The binder covered a surface made almost entirely of loops, where tyrosines, small polar side chains, exposed backbone and a few charged residues lay together. This surface belonged to a DUF3592 domain-containing protein from Gammaproteobacteria, and the sequence used may represent a single domain of it.

Target sequence: MLAIIFSSDAFAGYNANFDGKVKRVITYTYSTQILIEVENQPTSHPECTVFGLMVIDPDTPDNIRQLVLTRLMTAYATGEVVTIGYDNKGSCVNGRMKVFRVG

Starting design, a 75-residue minibinder: NLLGKLMKLMKSKRFQRKLQQFFMLFMDAFSDFLEDLGKMAGSLSPEQIVQHFMRFMRNFMRDFMKFMMKQLAEN

Backbone model:
């Protein structure tokens, strides 16, 4: 019974959305971290403390992270408006808000 | 024991490189945090400024502990 209750805190990953054009995509040669800047991104958060750039979790599996990067690069190149999903209650990396959905 | 594992880890060239990379990413985040704080400081009370700094430090400590635990498990 208790194990089921612990499992009931399902992580949909995100609980809030905003729309914007992708302004920056940053990758690193020494880290799997991907940072992005998107129009209309949140500038306040109850837990996260760094708002200039949002982060794709560096622990995201490589194949999934590459799909997300490809989606972001396409959106950046075309100037399209995308919907970004994030967690407006938590889920920070280096104080930055995590991105859970692009598109 | 834990102390012995930590001493062995700290001598590893692989760990030293990973630690340097972690702090390079931390320094980027800290620089951004200071910029954000500077933009909002005029509208914040002293207590709110302290709260922002404490939240940043709590996030950093959590991320550093996760980094260290991952390194101990992998090495």

All structures were generated by a model, and the effects on binding were predicted from them rather than measured.

At the start, binder helix 2 ran from target Y30 past target R96 to target F51, while helix 3 met target P46, E47, T49, V50, N94 and D59. Each round edited the incumbent, the best design up to that point, and was compared with it. Edits always refer to the binder.

## Round 1: Q21L/D28L

Computed binding went down with Q21L/D28L, both in helix 2. Binder L21 lay against target Y30 as the glutamine had, and L28 rested on target Y28, where D28 had only grazed target Y28 and R96. Binder L25 lost its contacts with both tyrosines, so the added hydrophobic surface may have displaced existing packing.

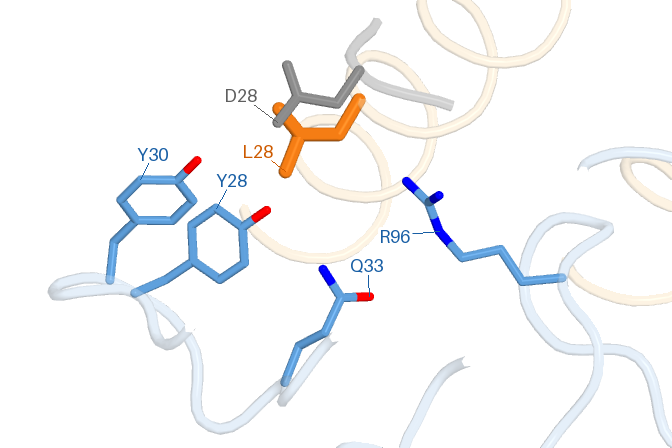
D28L near target Y28, Y30, Q33 and R96, with the old side chain in gray, the new one in orange and target residues in blue. Here and below, any dashes link polar atoms that lie close in one sampled model; a bond that most other predictions lack is treated as absent in the text.

## Round 2: F56W/D63A

The helix 3 pair F56W/D63A lowered computed binding. The bulkier W56 kept the phenylalanine's contact with target T49 but lost target V50. Binder A63 still touched target N94 but could not hydrogen-bond to its backbone as D63 had. Either loss could have contributed, and the starting design remained the incumbent.

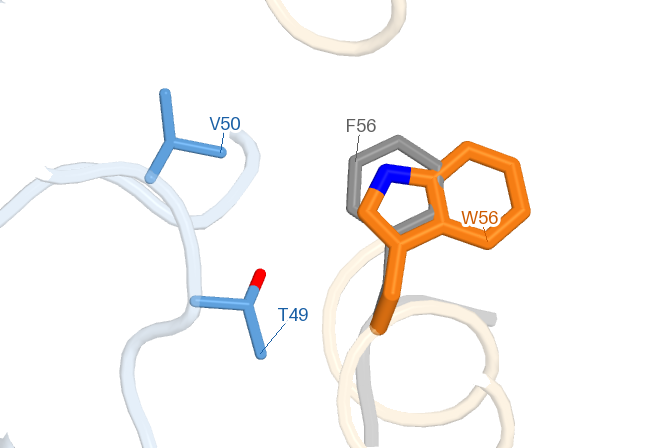
F56W beside target T49 and V50.

## Round 3: Q21F/K70H

Q21F/K70H left computed binding about where it was and was not kept. Binder F21 took over the glutamine's contact with target Y30. In helix 3, H70 gave up the lysine's salt bridge to target D59, but binder K66 formed one instead, perhaps compensating.

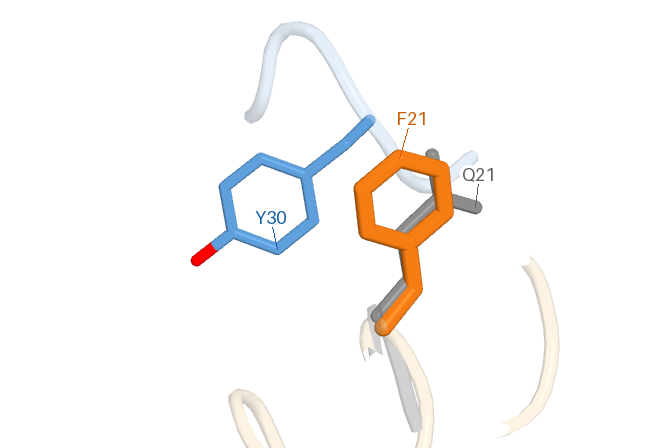
Q21F next to target Y30.

## Round 4: L25D/F26A

With L25D/F26A in helix 2, computed binding went up, and this design became the incumbent. Binder L25 had rested against target Y28, Y30, S31 and Q33, whereas D25 hydrogen-bonded to target S31 and Q33, whose hydroxyl and amide groups suit a carboxylate. Binder F26 had made no lasting contact, and A26 only brushed target N94. Binder Q21 also shifted from target Y30 to S31 and T32, hydrogen-bonding to the latter. Better polar pairing was a plausible cause, although the edits were not separated.

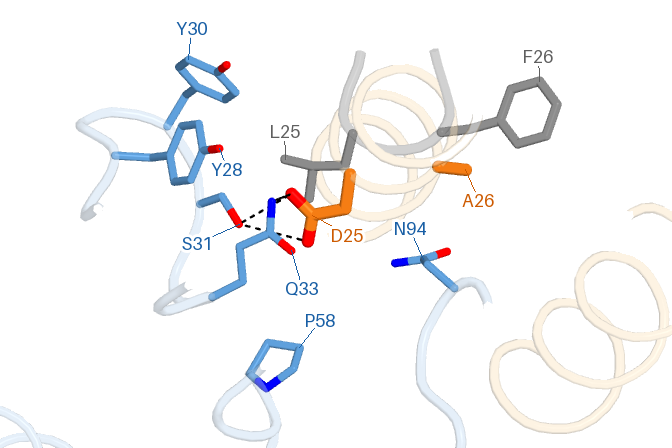
L25D/F26A with target Y28, Y30, S31, Q33, P58 and N94.

## Round 5: D28E/A29E

Computed binding fell sharply after D28E/A29E in helix 2. In the incumbent, binder D28 hydrogen-bonded to target Y28 and formed a salt bridge with target R96, while binder A29 sat against target N94. The variant could not be placed reliably on the target, so crowding by the longer side chains remained a conjecture.

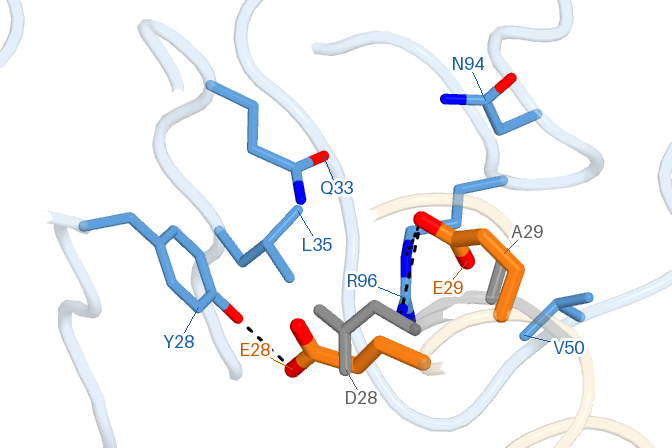
D28E/A29E with target Y28, Q33, L35, V50, N94 and R96.

## Round 6: D28S/A29V

D28S/A29V, at the same positions, sent computed binding far down, again with no dependable model of the complex. Serine lacks the charge that paired binder D28 with target R96, and a branched valine may not have fitted where alanine met target N94. This variant and the previous one had both enlarged binder residue 29.

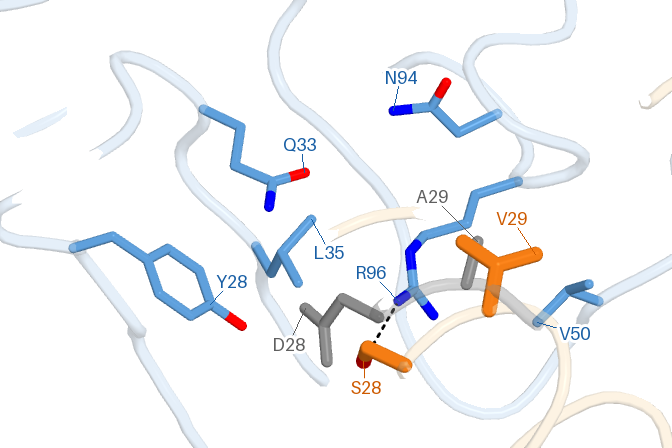
D28S/A29V among target Y28, Q33, L35, V50, N94 and R96.

## Round 7: D25S/D36E

Computed binding held steady under D25S/D36E in helix 2, and the incumbent stayed. Binder S25 preserved the hydrogen bonds to target S31 and Q33, suggesting that these needed no charge. Binder E36 kept the aspartate's bond to the target F51 backbone, added one to target G52 and lay against target V50 and F51. Possibly offsetting this, binder Q21 and D28 lost their hydrogen bonds to target T32 and Y28, respectively.

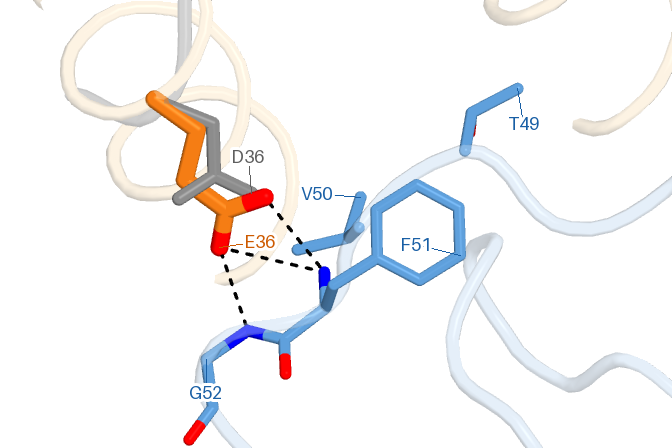
D36E alongside target T49, V50, F51 and G52.

## Round 8: A26R/K70R

A26R/K70R brought a large drop in computed binding. In helix 2, R26 pressed against target N94, which alanine had hardly reached, and in helix 3, R70 retained the lysine's packing and salt bridge with target D59. These contacts did not explain the drop.

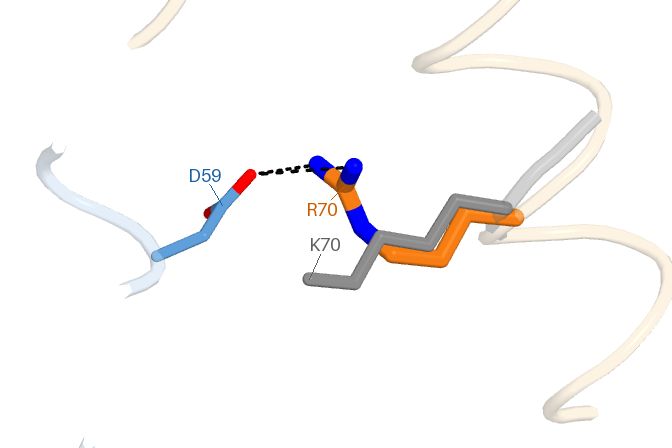
K70R beside target D59.

## Round 9: F33M/N59T

F33M/N59T made little difference to computed binding and was set aside. In helix 2, M33 settled on target V50, where F33 had only skimmed target T49 and V50. In helix 3, the shorter T59 lost the asparagine's hydrogen bond to the target E47 backbone, while binder H52 gained one to the target T49 backbone. Gains and losses may have cancelled.

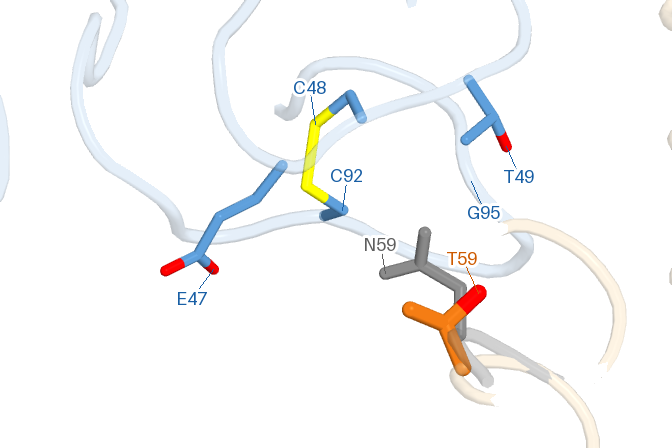
N59T with target E47, C48, T49, C92 and G95.

## Round 10: D28E

D28E alone left computed binding essentially unchanged, and D28 was retained. The glutamate kept the hydrogen bond to target Y28 and leaned on that residue, but lost the salt bridge to target R96. Its tolerance here implicated A29E, alone or in combination, in the fall of round 5.

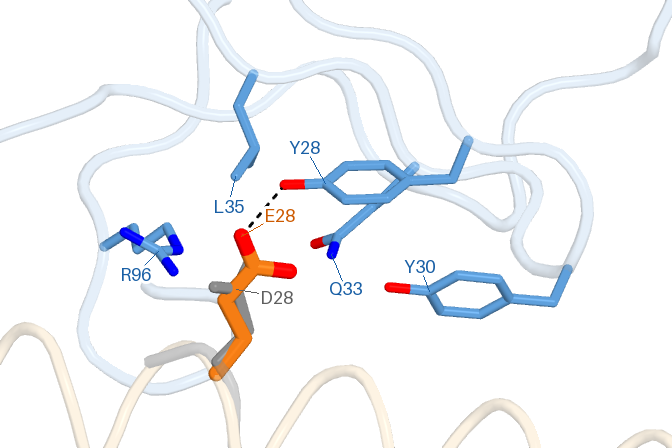
D28E near target Y28, Y30, Q33, L35 and R96.

## Round 11: F33Y/D36K

Computed binding went down steeply with F33Y/D36K in helix 2. Binder Y33 made fuller contact with target T49 and V50 than F33 had. Binder K36 touched target F51 without the aspartate's backbone hydrogen bond, and binder R55 lost its bond to the target H45 backbone. Lysine cannot accept a hydrogen bond from a backbone amide, which may have mattered, though the tyrosine could not be excluded.

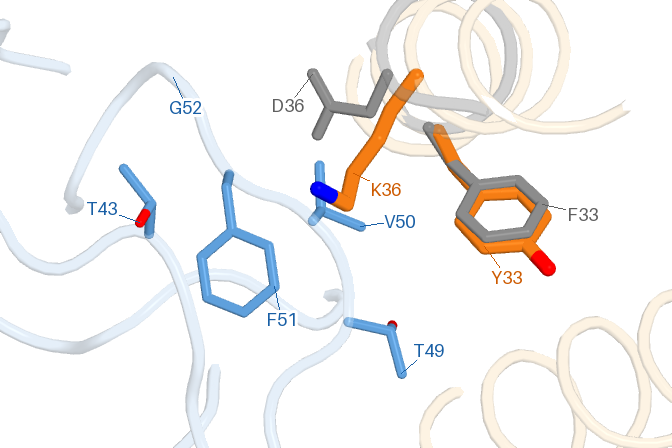
F33Y/D36K with target T43, T49, V50, F51 and G52.

## Round 12: R55H

R55H in helix 3 scarcely moved computed binding and was not adopted. The arginine had hydrogen-bonded to the backbone of target H45, P46 and C48 while lying on target T49. Histidine bonded to the target E47 backbone instead and touched target E47 and T49, apparently an adequate alternative on the same loop.

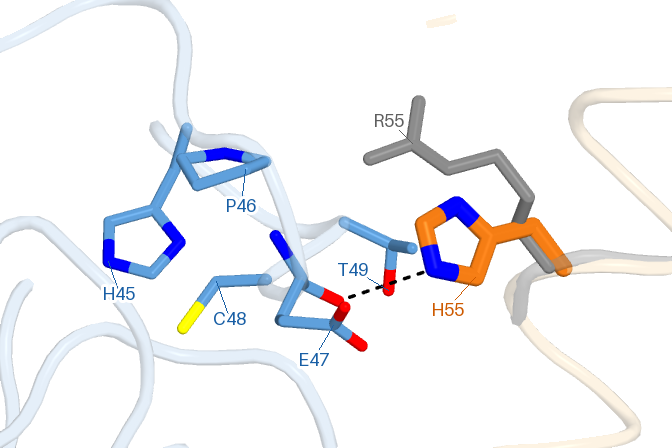
R55H beside target H45, P46, E47, C48 and T49.

## Round 13: R55K

With R55K, computed binding stayed level, and the incumbent kept its arginine. Of the arginine's backbone bonds, lysine preserved only that to target P46, and it lay along target E47 and T49. The full arginine network therefore seemed dispensable.

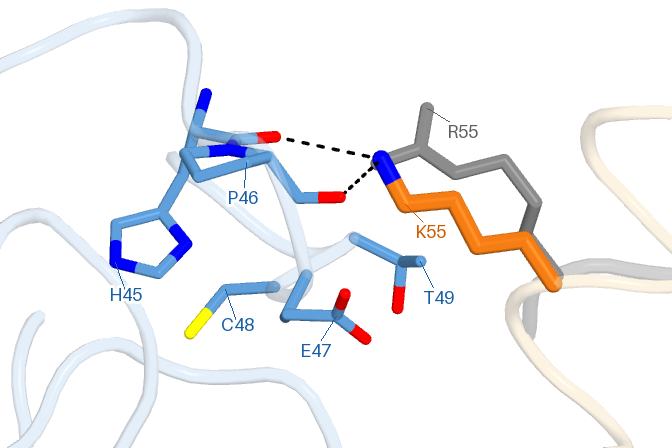
R55K near target H45, P46, E47, C48 and T49.

## Round 14: F56H

F56H in helix 3 raised computed binding and joined L25D/F26A in the incumbent. Binder F56 had rested on target V50, whereas H56 lay against target T49 and hydrogen-bonded to it. Binder N59 also gained a bond to that threonine, although binder Q21 lost its bond to the target T32 backbone. This single edit accounted for the rise, probably because imidazole offers both a flat packing face and a partner for a hydroxyl.

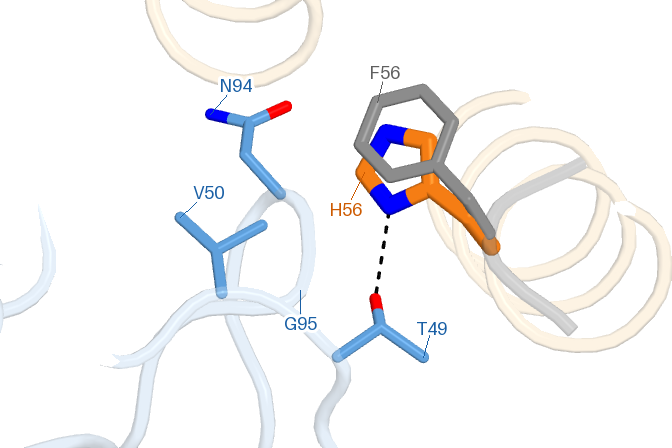
F56H with target T49, V50, N94 and G95.

## Round 15: K13P

Computed binding was about the same after K13P, which was not carried forward. Neither residue at this helix 2 position made lasting contact with the target. Proline often disrupts helices, but no cost was evident here.

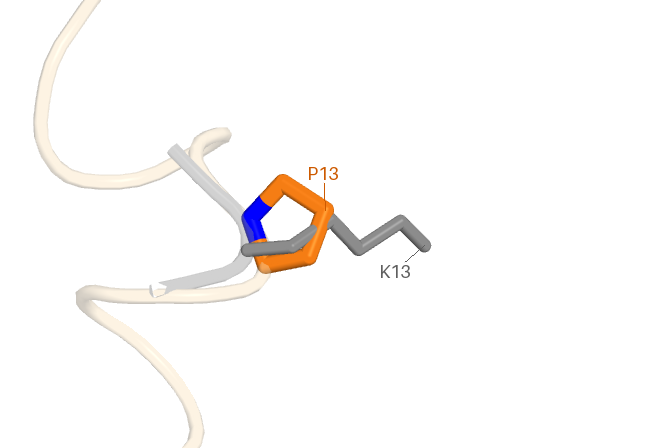
K13P, with no target residue close enough to be drawn.

## Round 16: D28R/H56T

D28R/H56T drove computed binding far down. Binder R28 touched target Y28 and hydrogen-bonded to target Y30, giving up the aspartate's bond to target Y28 and salt bridge to target R96. Binder T56 still bonded to target T49, but the histidine's packing and the bond from binder N59 to that threonine were gone. Repulsion from target R96 and a looser hold on target T49 were both plausible causes.

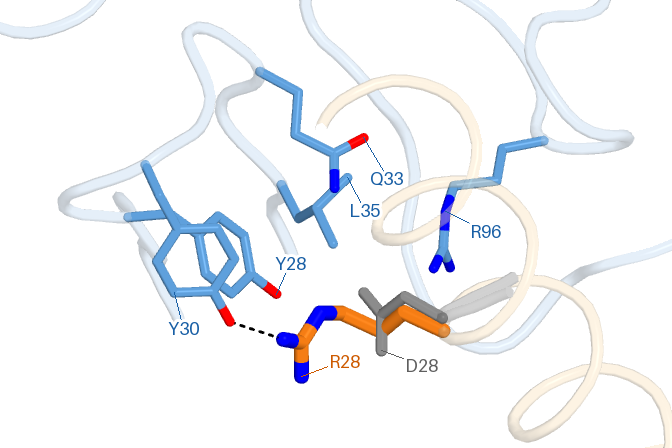
D28R among target Y28, Y30, Q33, L35 and R96.

## Round 17: A26S/D32E

A26S/D32E in helix 2 produced no appreciable change in computed binding, so the incumbent stood. Binder S26, like alanine, only grazed target N94. Binder E32 kept the salt bridge to target R96, touched target V50 and G52, and hydrogen-bonded to the backbone of target G52 and L53. Why the added contacts brought no gain was unclear.

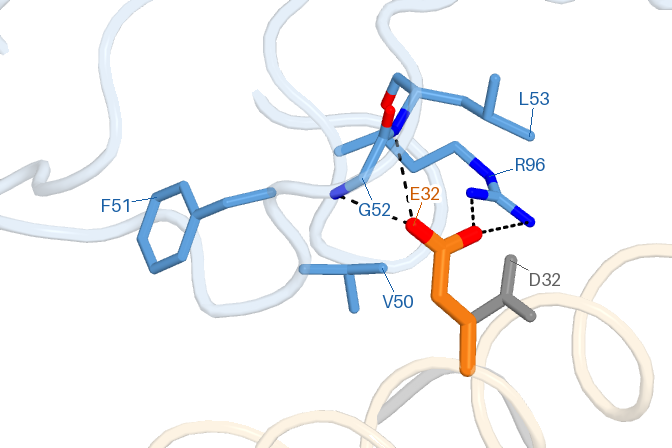
D32E with target V50, F51, G52, L53 and R96.

## Round 18: D25L/H56F

D25L/H56F restored two starting residues, and computed binding went down. Binder L25 again lay against target Y28, Y30, S31 and Q33, and F56 against target T49 and V50. The hydrogen bonds from both positions disappeared, as did that from binder N59 to target T49. This was consistent with a preference for polar partners, without showing each position's share.

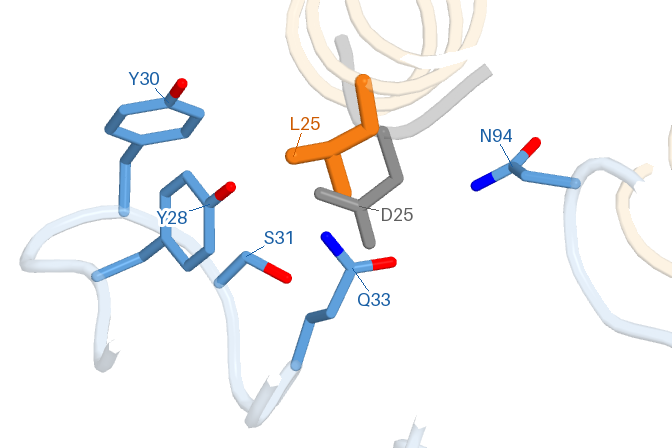
D25L near target Y28, Y30, S31, Q33 and N94.

## Final design

The best design was the incumbent from round 14, carrying L25D/F26A/F56H. Its computed binding was far above that of the start, and its interface was predicted with confidence.

Final sequence: NLLGKLMKLMKSKRFQRKLQQFFMDAMDAFSDFLEDLGKMAGSLSPEQIVQHFMRHMRNFMRDFMKFMMKQLAEN

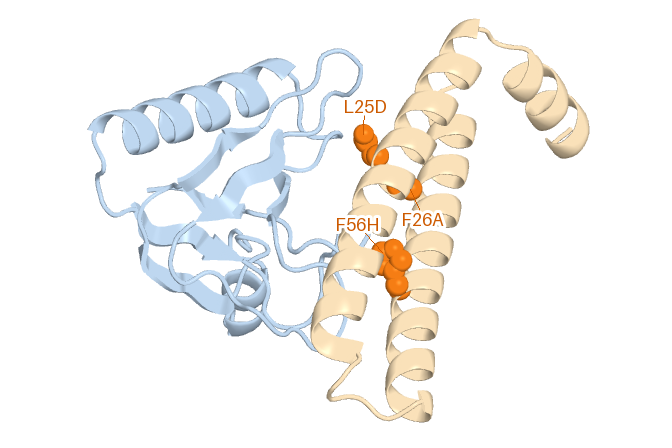
The final complex, with the target in pale blue, the binder in pale orange and the side chains of L25D/F26A/F56H as orange spheres.

## What the target wanted from a binder

The predictions favored hydrogen-bonding partners for the target's polar loops. The clearest case was histidine at binder position 56, engaging target T49 together with binder N59. Position 25 suited a small polar residue facing target S31 and Q33: aspartate, introduced alongside A26, or apparently serine.

Along helix 2, the favored design had acidic residues at 28 and 32 for target R96 and at 36 for the target F51 backbone, and variants with glutamate at each were tolerated. Binder Q21 bonded to target T32, while binder M24, A29 and F33 supplied packing against target Y30, N94 and T49, respectively. In helix 3, binder R55, N59 and D63 bonded to exposed target backbone, with histidine or lysine serving about equally at 55.

The predictions argued against enlarging binder A29, placing positive charge at 28 or 36, combining arginines at 26 and 70, or returning 25 and 56 to hydrophobic residues. Q21L/D28L and F56W/D63A, which each traded polar groups for hydrophobic ones, were also disfavored. Most of these cautions came from paired edits, so they applied more firmly to the combinations than to any single residue.